# Recognition of a DUF4087 domain-containing protein by a nanobody

The target is a DUF4087 domain-containing protein from unclassified Cyanobacteriota, possibly a single domain of it: MNQKLIKTLGLWVGLMIFSGSPAYAVEKRCGWIDNPTPANWFLTDRNNTWTISAQGGYQAKGMDKIPDVTTGQFIKTNGNYGYACGCMNVTTDKRKKRIIQIQSFTQLKLNQCRTDRSLPPR

The starting nanobody, numbered sequentially like the target: QVQLVESGGGLVQPGGSLRLSCAASGSISSFEDTGWYRQAPGEQRESVASMSSLGGTYYADSVKGRFTISRDNAKNTVALQMNSLKPEDTAVYYCHAFRVEDRGILFYWGQGTQVTVSS

A model of the two together, with the target as the first chain:
């Protein structure tokens, strides 16, 4: 005497919500390093002006990698504040145009930025 | 083009107060930094106070506790409340701002307003 077994194969479609911090690629970015006022730092490269720090708010990790840039190859625009030329190895937030972390910094001669046609003139 | 216009300067006695105002022709919320500089005769222009787009503030040591910067985004104004004024606060005061663009920083200066602290 056969009992009818109803075989229902339920297809489980699991929605997987992956939450995790994306890994950020390290990028070399070169251009104008602006410190126009206290605790405000920016990098202007061929692509964007990136925020390194904004006073009382955002600050990239690794700010200590930026040396005293005011000796020699530096233009003072406001007391000891101004701009230099440099390269940085960094991670970025491209949506917010922010530097997340500074891994290294190399100061360049000002003329390297002045003669770079991909940069705005200074 | 954005223009900055200062007002509220004048002559006051030592210990007095003034409130400077800076009106912007465009939205001040678009500026990364807004603030005040001053220049006395024969001296370099110096930063007095500033406020970032994130609400952080800066004050020169000579004005801390006496001056307060504020902004009103709805009125497109930045103000400097100056209390306990001293003769050494005598200067032309300039409104300053900068905006971060895709490939540069644009700087804006007002024409200045005179503050004179004298007996």
């Amino acid at each position: 005497m056969n009992q009818k077994l109803i075989k229902t194969l339920g297809l489980w479609v699991g929605l997987m919500i992956f939450s995790g911090s994306p890994a950020y690629a390290v990028e070399k970015r070169c251009g104008w390093i602006d410190n126009p006022t206290p605790a405000n730092w920016f990098l202007t490269d061929r692509n964007n002006t990136w925020t390194i720090s904004a006073q009382g708010g955002y600050q990239a990790k690794g700010m200590d990698k930026i040396p005293d840039v005011t000796t020699g190859q530096f233009i003072k625009t406001n007391g000891n504040y101004g701009y230099a030329c440099g390269c940085m190895n960094v991670t970025t937030d491209k949506r917010k145009k922010r530097i997340i972390q500074i891994q290294s910094f190399t100061q360049l001669k000002l003329n390297q930025c002045r003669t770079d046609r991909s940069l705005p003139p200074r | 083009q954005v223009q900055l216009v200062e007002s509220g300067g004048g002559l006051v006695q030592p210990g007095g107060s003034l409130r400077l105002s800076c009106a912007a022709s465009g939205s001040i919320s678009s500026f990364e930094d807004t603030g005040w500089y001053r220049q006395a005769p024969g001296e370099q222009r110096e930063s007095v106070a500033s406020m970032s787009s994130l609400g952080g503030t800066y004050y020169a040591d000579s004005v801390k506790g006496r001056f307060t910067i504020s902004r009103d985004n709805a009125k497109n104004t930045v103000a400097l409340q100056m209390n306990s004024l001293k003769p050494e606060d005598t200067a032309v005061y300039y409104c300053h701002a900068f905006r971060v663009e895709d490939r540069g920083i644009l700087f804006y200066w007002g024409q200045g307003t005179q503050v004179t602290v004298s007996s």

All structures and binding effects described here are computed predictions, not measurements.

## CDR2 and the bases of the loops

Grafting T57Y and H96Y onto the starting design, the first reference, leaves its predicted grip about unchanged. In CDR3, Y96 rests against target T37, which histidine only grazed, while CDR2 position 57 stays marginal to target Q55. The added contact brings no evident benefit, and neither mutation is kept.

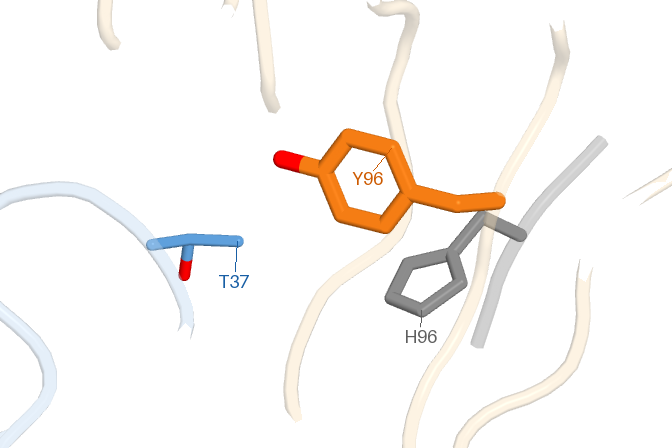
H96Y beside target T37, with the old side chain gray, the new one orange and target residues blue. In every panel, a dashed line is a polar contact in that particular model; the text goes by what most predictions agree on, which may be fewer bonds.

The next step examines G56S with I105G. Predicted binding is greatly diminished, and the variant cannot be placed reliably. In the reference, CDR2's G56 skims the target, whereas CDR3's I105 lies against target D34, F42 and T49. Losing that hydrophobic side chain is a plausible cause, although the two mutations are not separated.

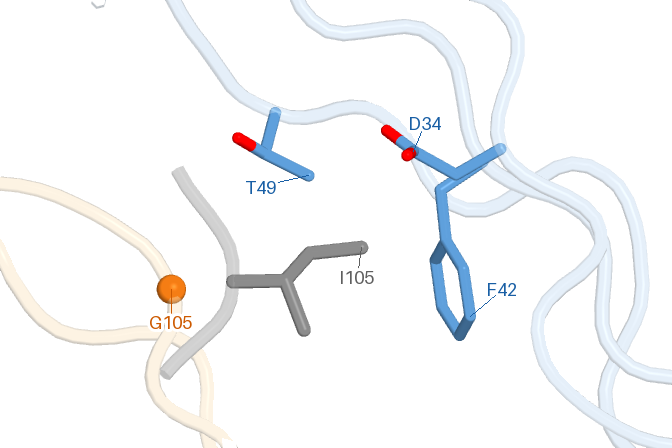
I105G laid onto the reference pose, with target D34, F42 and T49.

For T57L, the computed verdict is neutral. Leucine, like threonine and tyrosine before it, hardly reaches target Q55, suggesting that this position contributes little. T57 stays.

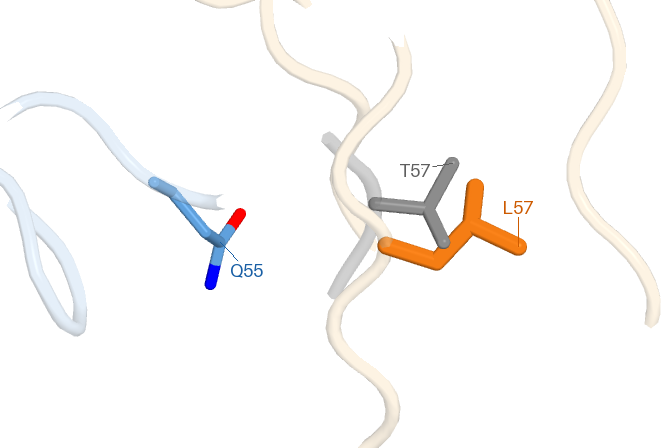
T57L near target Q55.

Introducing Y58H leaves the modelled grip much as it was. In CDR2, tyrosine lies against target P38 and Q55 and hydrogen-bonds to Q55 through its backbone. The smaller histidine gives up P38 but still touches and bonds to Q55. The exchange appears even, and the reference stands.

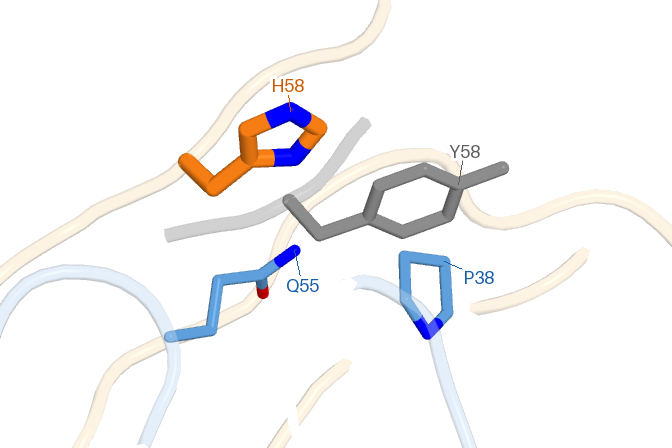
Y58H with target P38 and Q55.

Here G56N and Y58L are examined together, and predicted binding is enhanced. Where glycine made only glancing contact, N56 meets the target's G56 and hydrogen-bonds to its backbone. L58 retains nonpolar contact with target P38 and Q55, although the bonds to Q55 from tyrosine's backbone and binder S50 disappear. Framework Q44 also gains hydrogen bonds to target G79 and N80. Neither mutation can be credited alone, and both enter the reference.

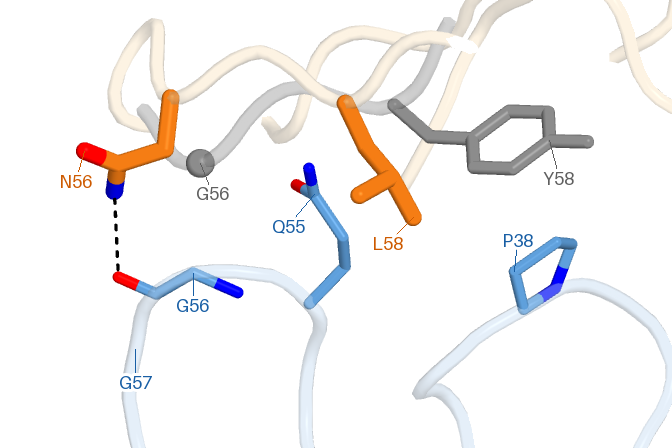
G56N and Y58L with target P38, Q55, G56 and G57.

For S52T with L58R, the computed verdict is a large loss. In CDR2, T52 still touches target Q55 but lacks the backbone hydrogen bond made with serine. R58 keeps leucine's partners, target P38 and Q55, neither of which offers a countercharge. Binder Q44 loses its hold on target G79 and N80. The step is discarded without showing which mutation is responsible.

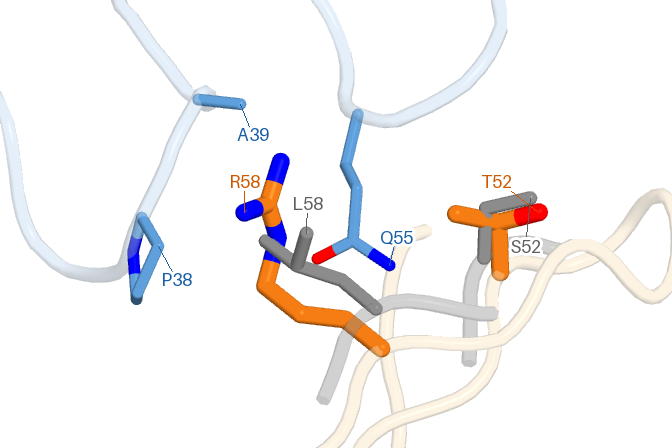
S52T and L58R with target P38, A39 and Q55.

Grafting S52T and L58V onto the reference sharply loosens its predicted grip. T52 again lacks the bond to target Q55, the shorter valine no longer reaches target P38, and binder Q44 loses its hydrogen bonds. Suspicion falls on the mutation these last two steps share, S52T, though neither isolates it.

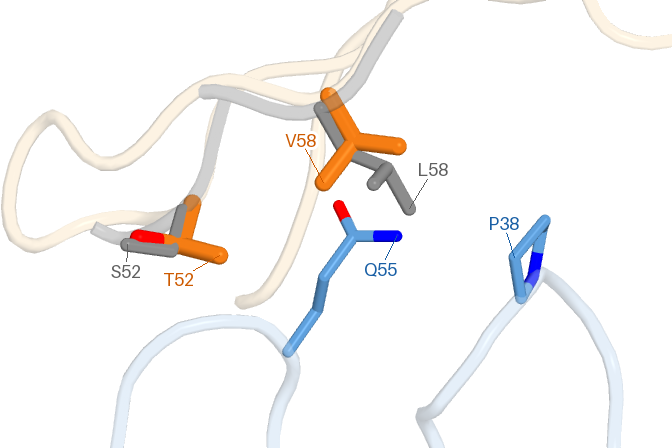
S52T and L58V with target P38 and Q55.

## CDR3 and CDR1

This step examines V100I, which enhances predicted binding. Both side chains sit against target F42 and T49. Isoleucine's extra carbon probably fills the space beside the aromatic ring more completely, and the gain comes despite a lost hydrogen bond between binder Q44 and target G79. I100 is carried forward.

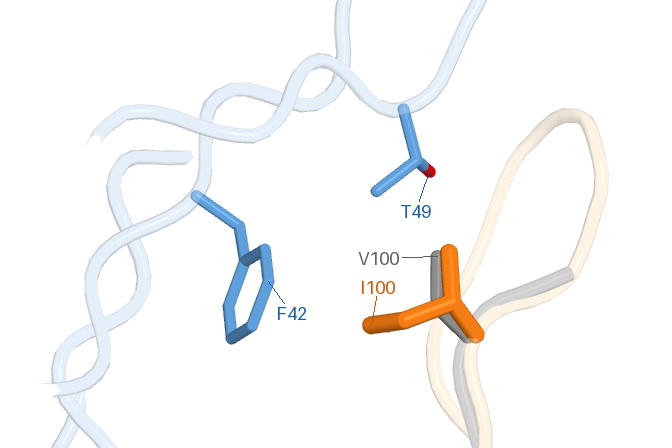
V100I against target F42 and T49.

For D33V, the computed verdict is a loss. The CDR1 aspartate hydrogen-bonds to target N40, whereas valine cannot and touches target Q55 instead. Binder N56 also loses its bond to the target backbone. New bonds from binder Y37 and S50 do not compensate, suggesting that position 33 needs a polar partner for N40.

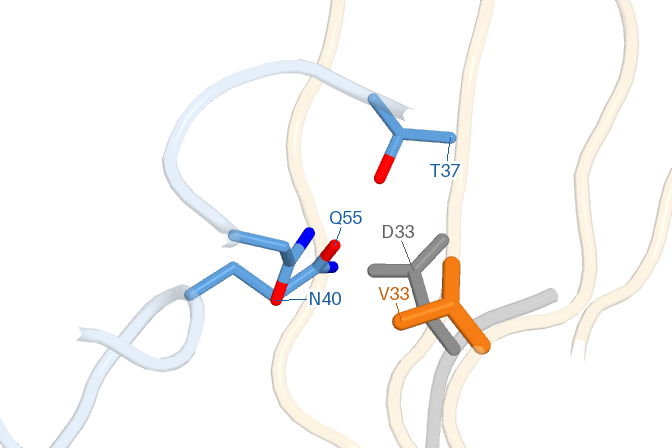
D33V with target T37, N40 and Q55.

Placing G104R in the reference loosens its modelled grip. Glycine's backbone hydrogen-bonds to target T49, while arginine loses that bond and leans on target P121. Nearby, binder D102 loses both its backbone bond to T49 and its salt bridge to target K97. The CDR3 turn probably depends on glycine's small size and conformational freedom.

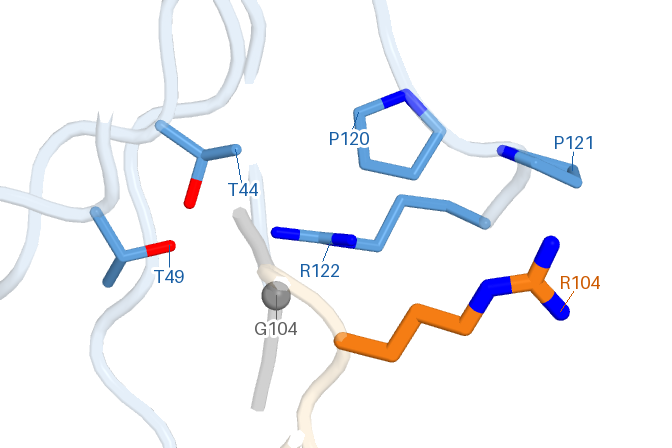
G104R with target T44, T49, P120, P121 and R122.

Here E32V and R103Q are examined, and predicted binding is diminished. CDR1 position 32 is peripheral with either residue. In CDR3, R103 lies along target N47 and N48 and bonds to the backbone of S118. Glutamine bonds to the target backbone at D45, R46 and S118 and touches P120, but leaves both asparagines. More hydrogen bonds need not mean a better design, although E32V may share the blame.

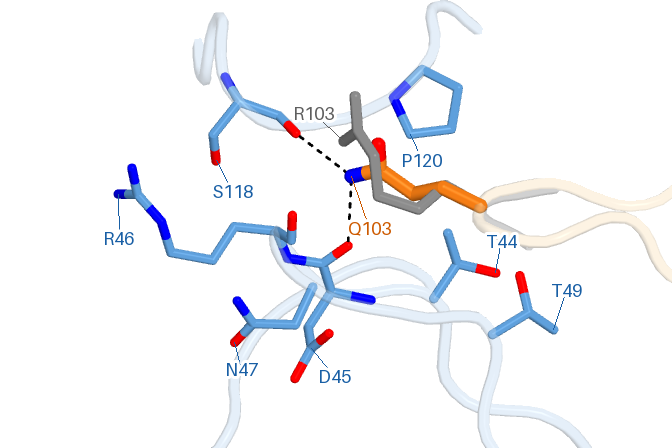
R103Q with target T44, D45, R46, N47, T49, S118 and P120.

## The Q55 contact and the F42 surface

For S50G, the computed verdict is a large loss. Serine and glycine both only brush target Q55, and binder R45 even gains a backbone bond to target G79. The contacts do not explain the result; glycine may make the strand leading into CDR2 too flexible.

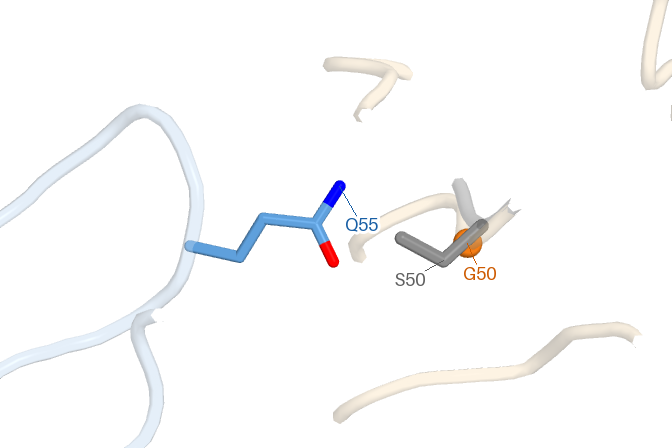
S50G near target Q55.

Grafting R103Y and G104P onto the reference greatly loosens its predicted grip. Y103 spreads over target T44, N47, N48, T49 and P120 and bonds to the D45 and R46 backbone. P104 touches P120 but, lacking an amide hydrogen, cannot donate a backbone bond, and glycine's link to T49 is gone. Binder F98 slips off target P36 and T37, and I100 off T49. The pair seems to gain contact at the loop tip by displacing the hydrophobic core.

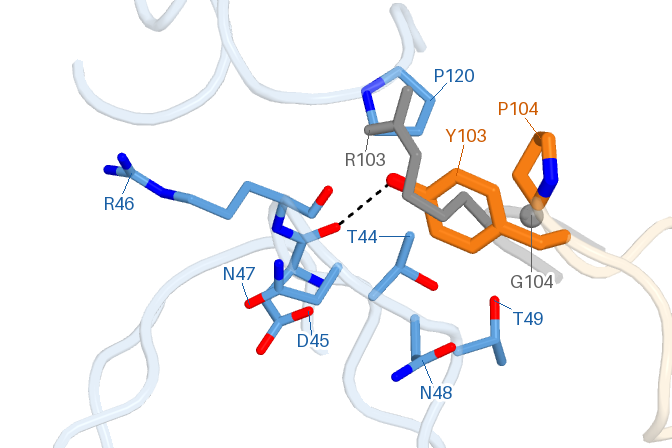
R103Y and G104P with target T44, D45, R46, N47, N48, T49 and P120.

When F98W is examined, predicted binding is strongly diminished. Tryptophan retains phenylalanine's contacts with target P36, T37, N40 and F42 and adds a hydrogen bond to T37. Farther along CDR3, however, D102 loses its salt bridge to target K97 and R103 leaves target N47. The larger ring probably shifts the whole loop.

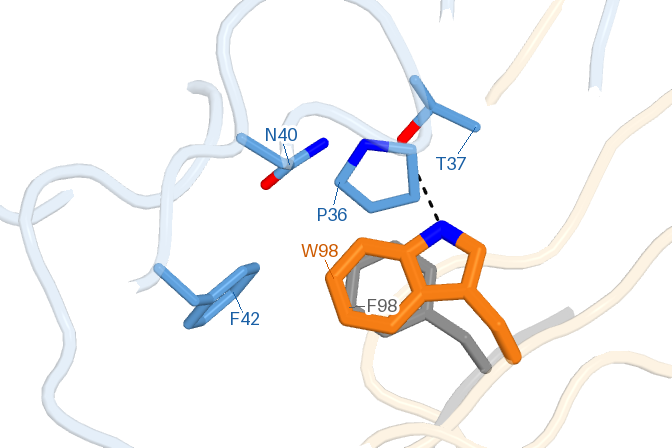
F98W with target P36, T37, N40 and F42.

For E101L, the computed verdict is a gain. Neither residue has more than a faint contact with target T49, so direct interactions offer no explanation. Removing a negative charge beside binder D102, or altering the conformational preferences of CDR3, might help. L101 joins the reference.

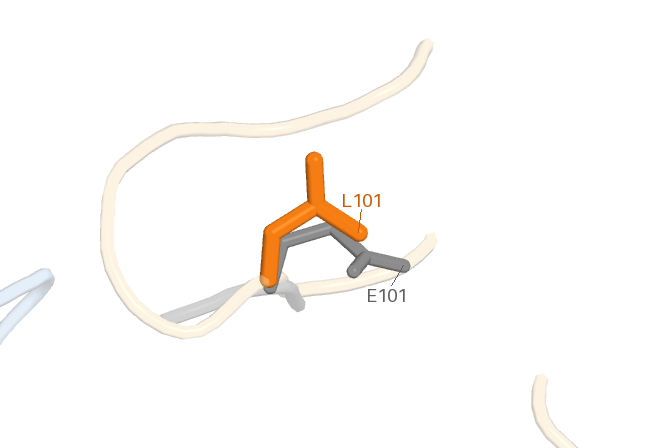
E101L, with no target residue close enough to be drawn.

Introducing S50D loosens the modelled grip. Aspartate forms a hydrogen bond to target Q55, which serine scarcely reaches, and binder N56 adds another. Stripping water from a charged group may cost more than these bonds return. With glycine also unfavorable, position 50 appears to prefer a small, neutral side chain.

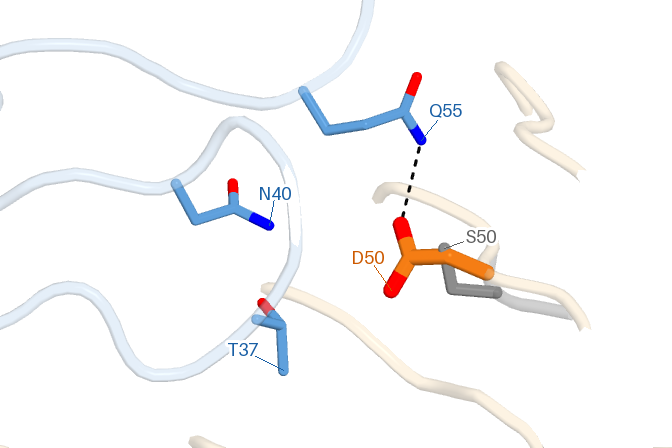
S50D with target T37, N40 and Q55.

Here S52T is examined alone, and predicted binding is greatly diminished. Threonine presses on target Q55, which serine only skims in this reference, and binder Q44 loses contact with target G79. The added methyl group may crowd Q55 and tilt the nanobody. S52T could therefore account for both earlier losses that included it, leaving the effects of R58 and V58 unresolved.

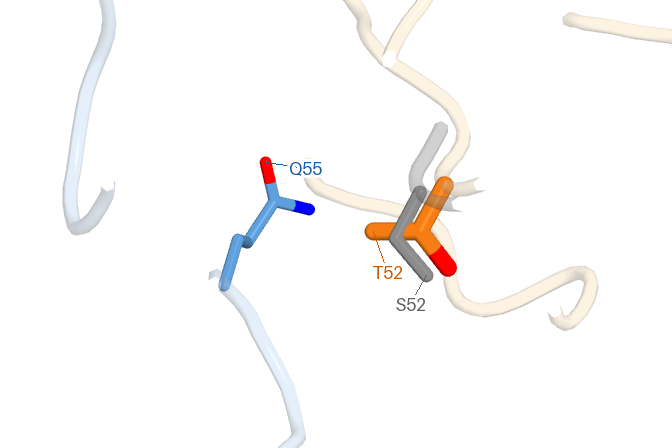
S52T beside target Q55.

For S52Y with F98Y, the computed verdict is a large loss, and no dependable binding mode emerges. The reference has a small serine near target Q55 and a phenylalanine fitted among target P36, T37, N40 and F42. Enlarging either has already proved unfavorable, so crowding at one or both is plausible.

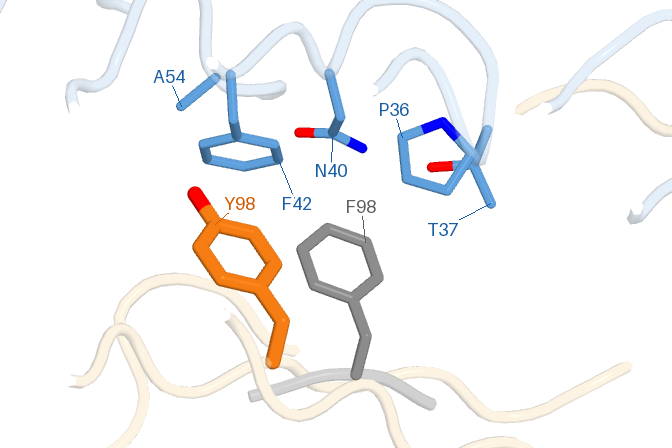
F98Y with target P36, T37, N40, F42 and A54.

## The interface as a whole

The best design carries G56N, Y58L, V100I and E101L. It is predicted to bind far better than the start, with a confidently modelled interface.

Its sequence is: QVQLVESGGGLVQPGGSLRLSCAASGSISSFEDTGWYRQAPGEQRESVASMSSLGNTLYADSVKGRFTISRDNAKNTVALQMNSLKPEDTAVYYCHAFRILDRGILFYWGQGTQVTVSS

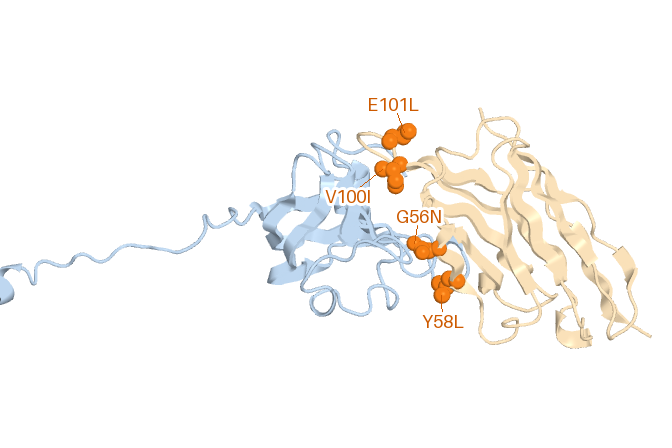
The final complex, with the target pale blue, the binder pale orange and side chains that differ from the start as orange spheres.

The predictions favor a closely fitted hydrophobic CDR3 around target F42: phenylalanine at binder position 98 and isoleucines at 100 and 105, with F107 alongside on target P36. At the loop tip, they favor retaining D102 and G104 for backbone bonds to target T49, the D102 salt bridge to target K97, and R103 along the target's R46 to N48. Leucine is preferred to glutamate at 101, for unclear reasons.

Around this core, the models favor binder D33 as a partner for target N40, and the pairing of N56, bonded to the target backbone, with L58 against target P38 and Q55. Framework Y37, Q44 and W109 meet the target's N78 to N80. Serine remains the preferred residue at binder positions 50 and 52, while 57 tolerates varied side chains.

The predictions argue against added bulk at binder positions 52, 98 and 104, against glycine or aspartate at 50, and probably against removing the side chain at 105. They also disfavor extra contacts that come at the expense of how CDR3 sits on the target.